# Side-chain requirements for a nanobody against a putative quinol monooxygenase

A surface that mixes hydrocarbon with charge poses a double problem: a binder must cover the nonpolar side chains without burying the charged ones unpaired. The site studied here, on a putative quinol monooxygenase from *Streptomyces hirsutus*, combined aliphatic and aromatic residues on helices and strands with several acidic groups. All complexes were modelled, and every binding outcome was computed from them rather than measured.

Target sequence: MSQMALCVRFTLRDGAGEAFDELVREAAAAVLEREPGTLVYARSEVQGAPNQRLFFELHADRVAFDEN

Starting nanobody: EVQLVESGGGLVQPGGSLRLSCAASGFTLDFYVLAWFRQAPGKEREGVSGISTIDGSTYYADSVKGRFTISSDNAKNTVYLQMNSLRPEDTAVYYCARGYLGRFSIRRESRYFYWGKGTLVTVSS

Predicted complex (target, then binder):
């Protein structure tokens, strides 16, 4: 059994960072409540690159990953 | 406020074609997964097709592969479902739904938090 991950780097247009961050916050609340097999749904800022975000999902196994 | 408005449903003969539209408002299609679901009378709602607007990836239920095509026009904030070779079994209310970015699946409704009211497609002689 292996955990499954998704990692995506977004380059956002100027001024879109706050909207993107709020979208992920809203989504994370809903996803983590509804999907016990989804362990991480989150984003991170990139040091020195204010228009970039790293986005992460971590799933408990392939079954959890495939169910979505 | 987020809204999804479906259109293009109607009565069509078997073998015919219809194109459904889902007009989105209250958000842009930049960072979302959009999908079509359908529900026939007396049946559970099922996923039909989906598209990730991030990279254009598309997904189809096995029952519609080769007959249905999903696409998006981000400039018009609209997602389309082209339905060809329609069968009586395709009769259903078709719903457009928005999910958040991330791992995409049309097998479950859990990632789709905003739904349109649906458009009826009837395939009958």
């Amino acid at each position: 059994m292996s955990q499954m991950a998704l990692c995506v780097r977004f380059t956002l247009r100027d001024g879109a960072g706050e909207a993107f961050d709020e979208l992920v916050r809203e989504a994370a609340a809903a996803v983590l409540e509804r999907e016990p097999g989804t362990l991480v749904y989150a984003r991170s800022e990139v040091q020195g690159a204010p228009n970039q975000r790293l986005f992460f999902e971590l799933h408990a196994d392939r079954v959890a990953f495939d169910e979505n | 406020e987020v809204q999804l408005v479906e259109s293009g449903g109607g009565l069509v003969q078997p073998g015919g074609s219809l194109r459904l539209s889902c007009a989105a408002s209250g958000f842009t299609l930049d960072f979302y997964v959009l999908a079509w679901f359908r529900q026939a009378p007396g049946k559970e709602r099922e996923g039909v097709s989906g598209i990730s607007t991030i990279d254009g990836s598309t997904y189809y239920a096995d029952s519609v592969k080769g007959r249905f095509t999903i696409s998006s026009d981000n400039a018009k904030n609209t997602v389309y479902l082209q339905m060809n070779s329609l069968r009586p079994e395709d009769t259903a209310v078709y719903y457009c739904a928005r999910g958040y970015l991330g791992r995409f699946s049309i097998r479950r409704e859990s990632r789709y938090f905003y739904w349109g009211k649906g458009t009826l497609v009837t395939v009958s002689s």

Residues were numbered sequentially along each chain, not by an antibody scheme. In the starting model, the binder's CDR1 met target L12, R13, F20 and L23, CDR2 met target F10, and CDR3 reached from the nonpolar patch to target E35, E57 and E67. Each variant was built on the best design so far, the incumbent, and compared with it. All substitutions were in the binder.

## CDR3 and its CDR1 neighbours

Together, the CDR3 substitutions L101P, R103K, S105H and F113D appeared to improve predicted binding greatly. Proline kept leucine's contacts with target F20 and L23 and its backbone hydrogen bond to Y41, while giving up F10 and F55. Lysine retained the backbone bond to target E57 and added bonds to the backbones of F65 and N68; histidine also bonded to the N68 backbone. Aspartate abandoned phenylalanine's contacts with target A30 and R34. The new hydrogen bonds may have outweighed the lost packing, although no substitution was isolated. All four were carried forward.

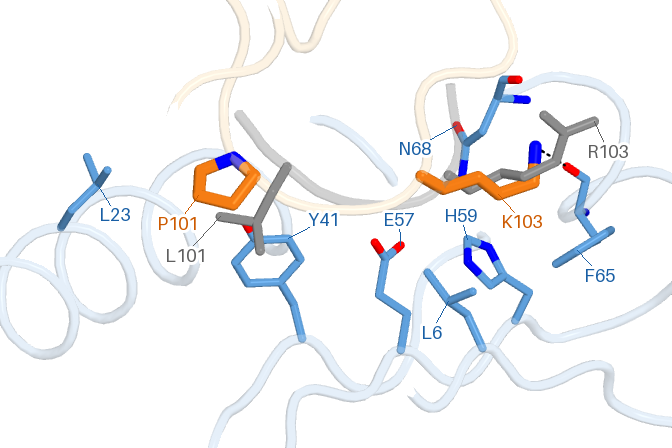
L101P and R103K near target L23, Y41, E57, F65 and N68, with old side chains gray, new ones orange and target residues blue, as in all close-ups. Here and below, any dashes link polar atoms that lie close in one sampled model; the text goes by what most predictions agree on, which may be fewer bonds.

When edited by P101L, K103R, H105L and E109R, the binder was predicted to bind less strongly. Leucine 101 regained target F10 and F55, but positions 103 and 105 lost their bonds to the backbones of F65 and N68. Position 109 made no lasting contact with either charge. The result was consistent with those hydrogen bonds being useful, and the incumbent stayed.

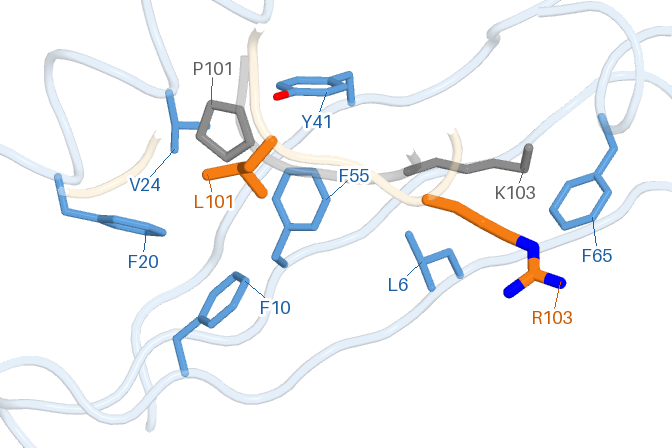
P101L and K103R with target L6, F10, F20, Y41, F55 and F65.

According to the model, Y32I in CDR1 probably impaired recognition. Tyrosine had rested against L23 on a target helix, whereas isoleucine only grazed it. The shorter, branched side chain presumably lacked the reach, and it was not kept.

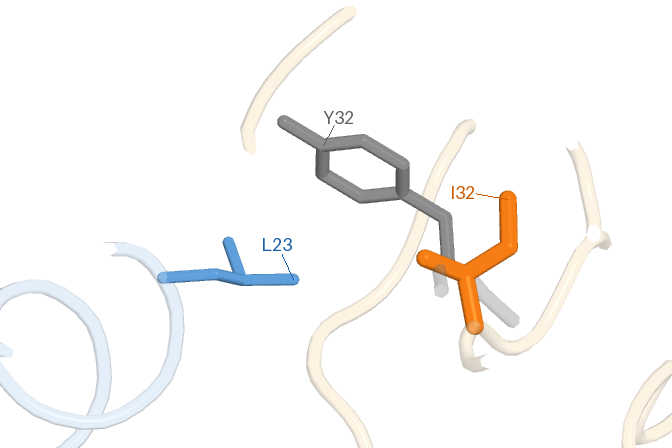
Y32I beside target L23.

Relative to the incumbent, P101D with R111N gave a much poorer predicted binder. No reliable complex emerged, so only the earlier contacts could be interpreted. Aspartate would have brought charge to target F20 and L23, while neutral asparagine could not replace the arginine's salt bridges to target E35 and E57. Either could have been responsible, and both were discarded.

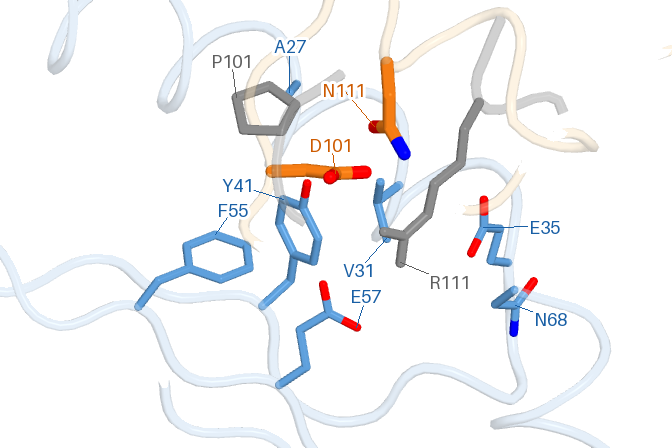
R111N and P101D with target A27, V31, E35, Y41, F55 and E57.

For D30H, R107K, R108L and R111W, predicted binding moved sharply downward. Again the model could not place the binder with confidence. Although R107K conserved a charge at the margin of the site, the other substitutions removed the binder's salt bridges from D30 to target R13 and from R111 to E35 and E57, along with R108's hydrogen bond to N68. None was retained.

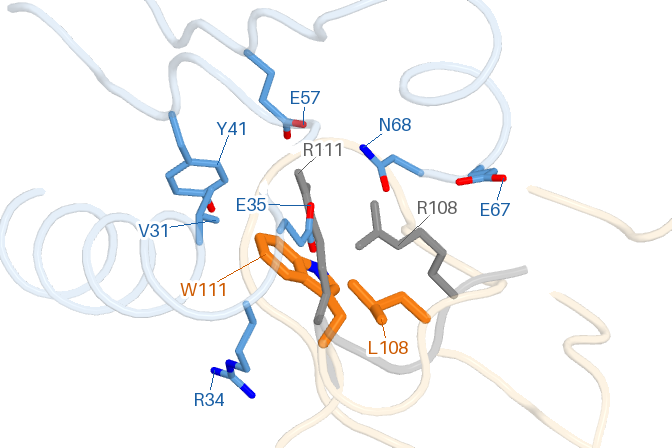
R111W and R108L with target E35, Y41, E57, E67 and N68.

I106F in CDR3 appeared to have essentially no effect on predicted binding. Phenylalanine lay against target N68, which isoleucine had only brushed, but binder H105 lost its packing there and other contacts shifted in both directions. The added bulk seemed merely to exchange contacts, and the incumbent stood.

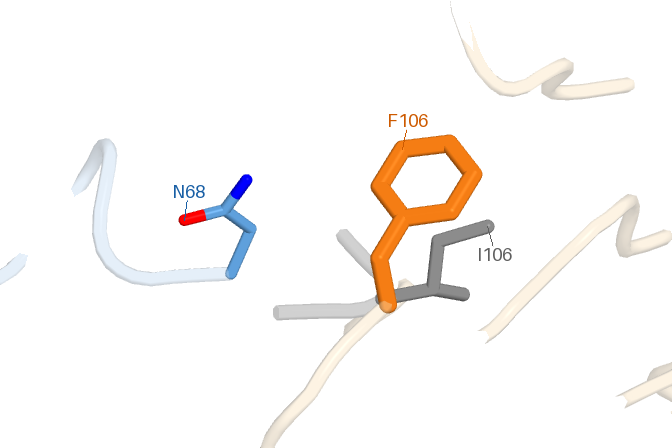
I106F beside target N68.

## The nonpolar helix and the adjoining strands

With F31N and G102K, the binder was expected to bind far less strongly, and no dependable pose was found. Binder F31, in CDR1, had occupied a nonpolar patch formed by target L12, A16, A19, F20 and L23, a poor setting for an amide. Lysine added a long, charged chain where CDR3 skirted target L6, F55 and E57. The two effects could not be separated, and neither substitution was kept.

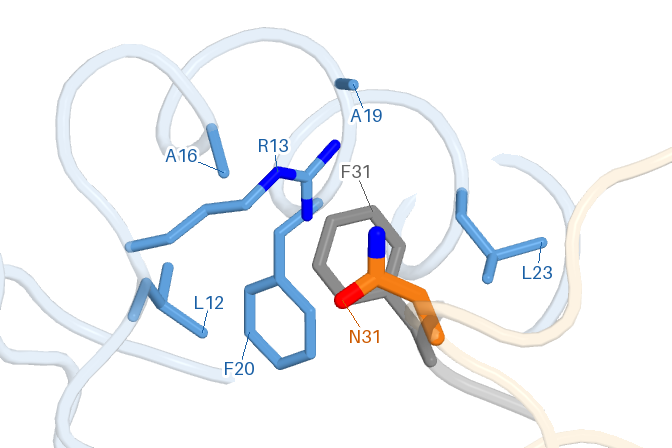
F31N, with the variant laid onto the earlier design's pose, among target L12, A16, A19, F20 and L23.

In the model, Y100W probably enhanced recognition. Tryptophan preserved this CDR3 position's contacts with target A27 and A30 and extended them to V31 on the same helix. Its larger ring plausibly covered more nonpolar surface, since alanines leave room for a broad partner. The gain came despite the loss of binder S110's hydrogen bond to target E35, and the variant became the incumbent.

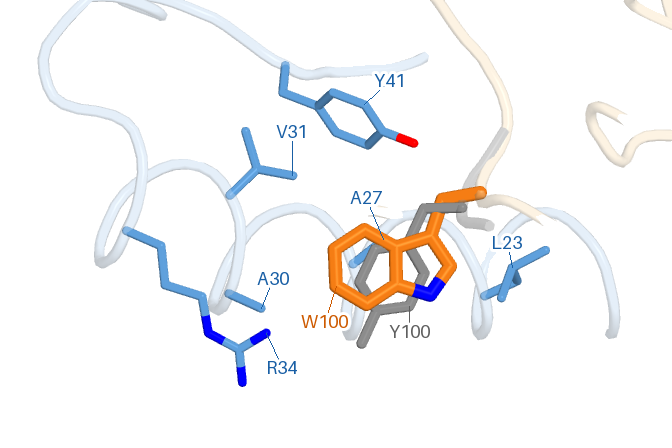
Y100W with target L23, A27, A30 and V31.

Against this incumbent, F31Y with D55N made a much poorer predicted binder. Tyrosine reached target F10 but left A19 and L23, while position 55, in CDR2, lost its contact with target V8. Binder P101 also parted from target F20. The added hydroxyl may have fitted the nonpolar patch badly, but D55N could have contributed. Both were dropped.

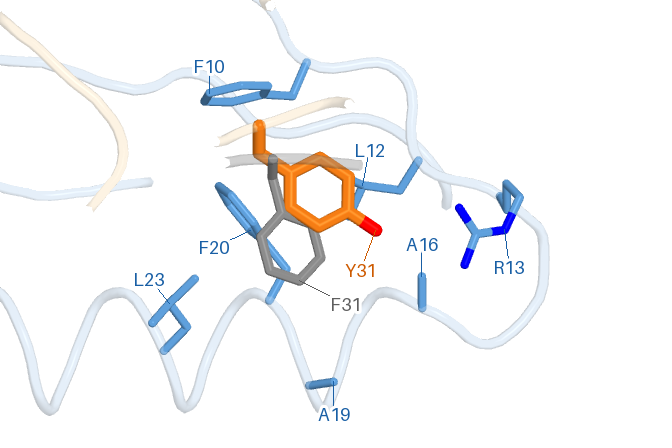
F31Y with target F10, L12, A19, F20 and L23.

For G102M alone, the predicted direction was steeply downward. Methionine made only glancing contact with target F55 and E57, while binder K103 lost its backbone bond to E57 and CDR2 lost target V8. Glycine, which has no side chain and unusual backbone freedom, probably allowed the loop to settle against the target's strands. It remained in place.

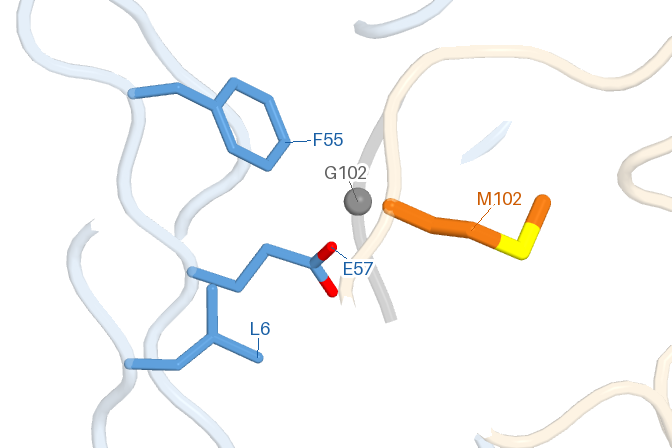
G102M with target L6, F55 and E57.

F31L with F104V appeared to improve predicted binding. Leucine held target A19 and F20 but relinquished L12 and L23. CDR2 meanwhile left target V8, with binder I54 gaining L12 and F20 and binder D55 gaining F10. Position 104 went from slight contact with target N68 to nothing steady. A smaller residue at 31 may have made room for CDR2, although F104V could not be excluded as a cause. Both were carried forward.

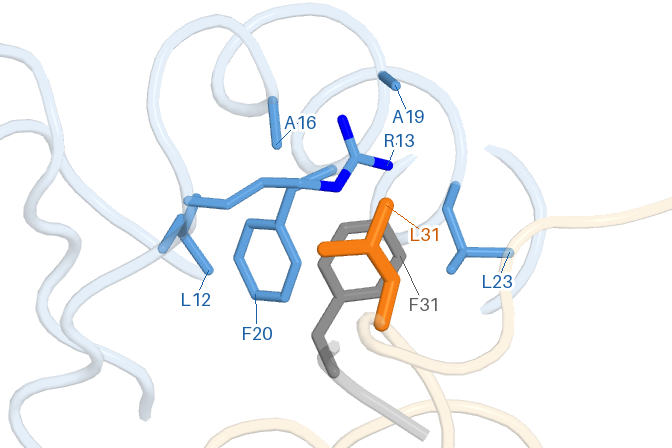
F31L with target L12, A19, F20 and L23.

## The acidic residues and their surroundings

Given Y32F, G102E, R107G and R108P, the binder was predicted to bind much less strongly. Phenylalanine maintained contact with target L23, but glutamate placed a negative charge near target E57, and binder K103's backbone bond to that residue disappeared. Removing the arginines also cost a hydrogen bond to the backbone of target D66 and a salt bridge to E67. Repulsion and lost pairing were both plausible causes, and the variant was set aside.

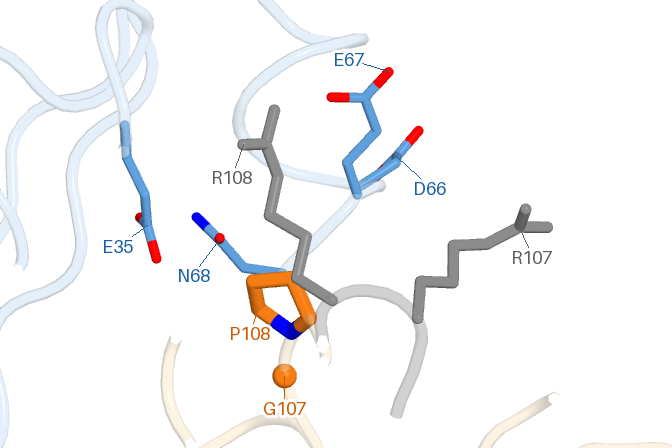
R108P and R107G with target D66, E67 and N68.

The model indicated that K103S, I106L, R108N and R111K probably impaired recognition severely. Serine bonded to target E57 but lost lysine's contacts with F65 and N68, and position 106 stayed peripheral. Asparagine 108 touched target D66 and forfeited the E67 salt bridge. Lysine 111 paired with target E35 alone, losing E57 and Y41, which suggested that charge was no full replacement for arginine's broad guanidinium group. The incumbent was unchanged.

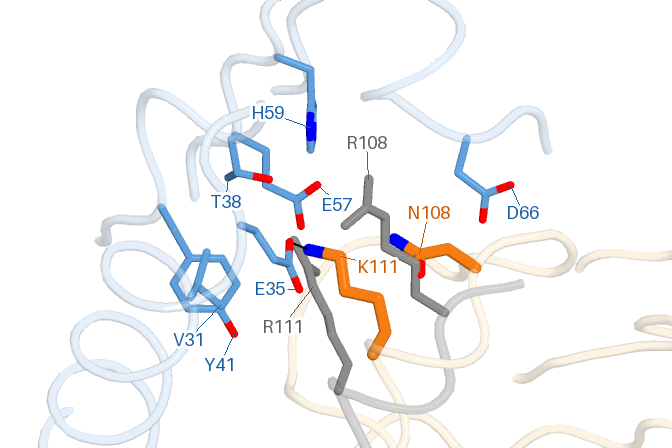
R111K and R108N with target E35, Y41, E57 and D66.

Compared with the incumbent, S52V, I54P, G102L and K103R produced a far poorer predicted binder. In CDR2, position 52 still only skimmed target F10, while proline 54 kept F10 but lost L12 and F20. Leucine 102 gained contact with target Y41 and F55, yet the flanking binder residues 101 and 103 lost their backbone bonds to Y41 and E57. As with methionine, a side chain at 102 may have displaced the loop. The set was rejected.

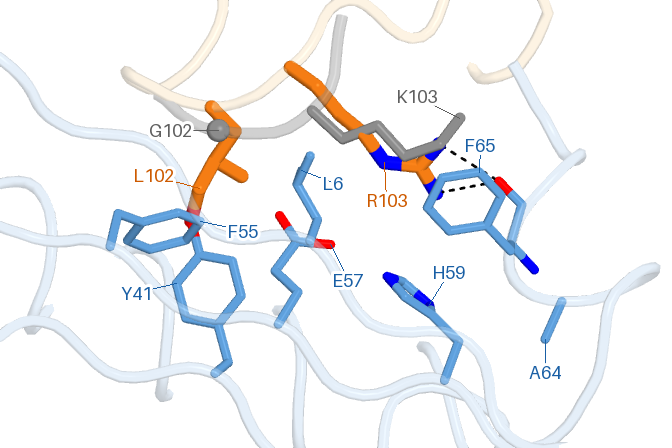
K103R and G102L with target L6, Y41, F55, E57 and F65.

## CDR1 and CDR3 in combination

Under D30N, L31W, P101N and G102R, predicted binding fell sharply, and no trustworthy pose remained. The substitutions removed the charge paired with target R13, enlarged the residue against A19 and F20, made the contact with F20 and L23 polar, and replaced the glycine. Their shares could not be assigned, and none was adopted.

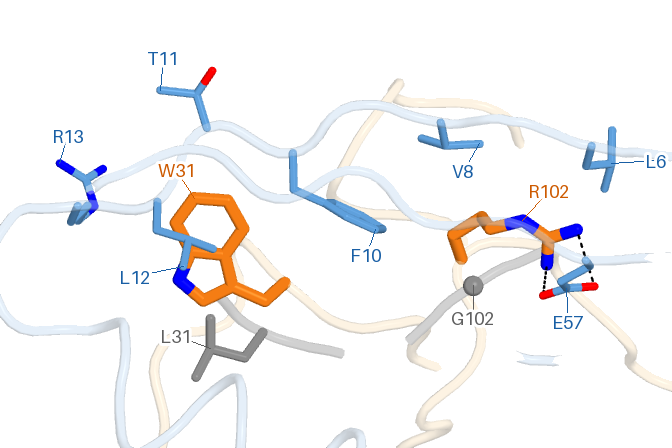
L31W and G102R with target L6, V8, F10, L12, R13 and E57.

L31V with R111W appeared to impair predicted binding greatly. Valine remained on the nonpolar patch, exchanging target A19 for L23. Tryptophan lay against target V31, E35 and Y41 but could form no salt bridge to E35 or E57. Leaving those carboxylates unpaired was the likelier cost, though it was not tested alone. The incumbent was retained.

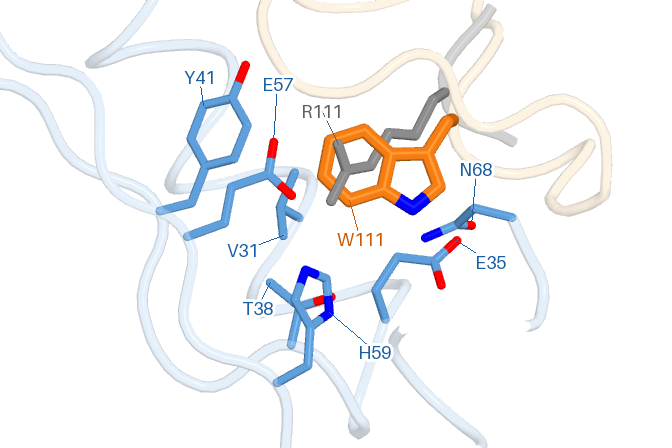
R111W with target V31, E35, Y41 and E57.

Once edited by Y32M and I106R, the binder was expected to bind far less strongly. Methionine preserved contact with target L23, arginine met N68, and binder S110 regained its bond to target E35. These contacts did not explain the decline, and the variant was not kept.

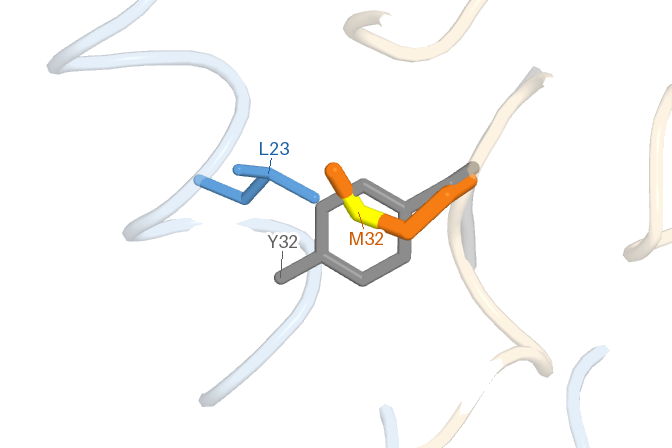
Y32M beside target L23.

## The resulting interface

The best design carried F31L, Y100W, L101P, R103K, F104V, S105H and F113D. It was predicted to bind far better than the starting nanobody, with a confidently modelled interface.

Final sequence: EVQLVESGGGLVQPGGSLRLSCAASGFTLDLYVLAWFRQAPGKEREGVSGISTIDGSTYYADSVKGRFTISSDNAKNTVYLQMNSLRPEDTAVYYCARGWPGKVHIRRESRYDYWGKGTLVTVSS

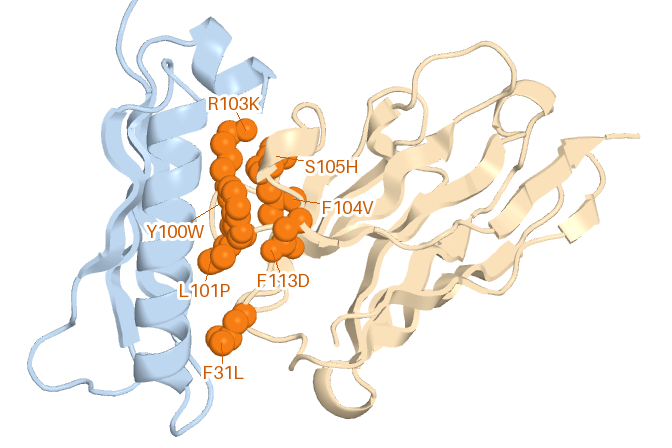
The final complex, with the target pale blue, the binder pale orange and side chains differing from the start as orange spheres.

The predictions favored close nonpolar cover of the target's helix and the neighbouring F10 and L12. On the binder, this meant tryptophan at 100 for target A27, A30 and V31, leucine at 31 and proline at 101 around F20, tyrosine at 32 against L23, and isoleucine at 54. Glycine was preferred at 102, between the backbone bonds to target Y41 and E57.

Around this core, they favored complementary polar groups: binder R111 for target E35 and E57, K103 and H105 toward F65 and N68, R107 and R108 for D66 and E67, and D30 for R13. The evidence was most direct at positions 32, 100 and 102, which were substituted singly; the other preferences were inferred from combinations. The predictions argued against any side chain at 102, polar groups at 31 or 101, and removal of the salt bridges, even where a larger side chain offered new packing in return.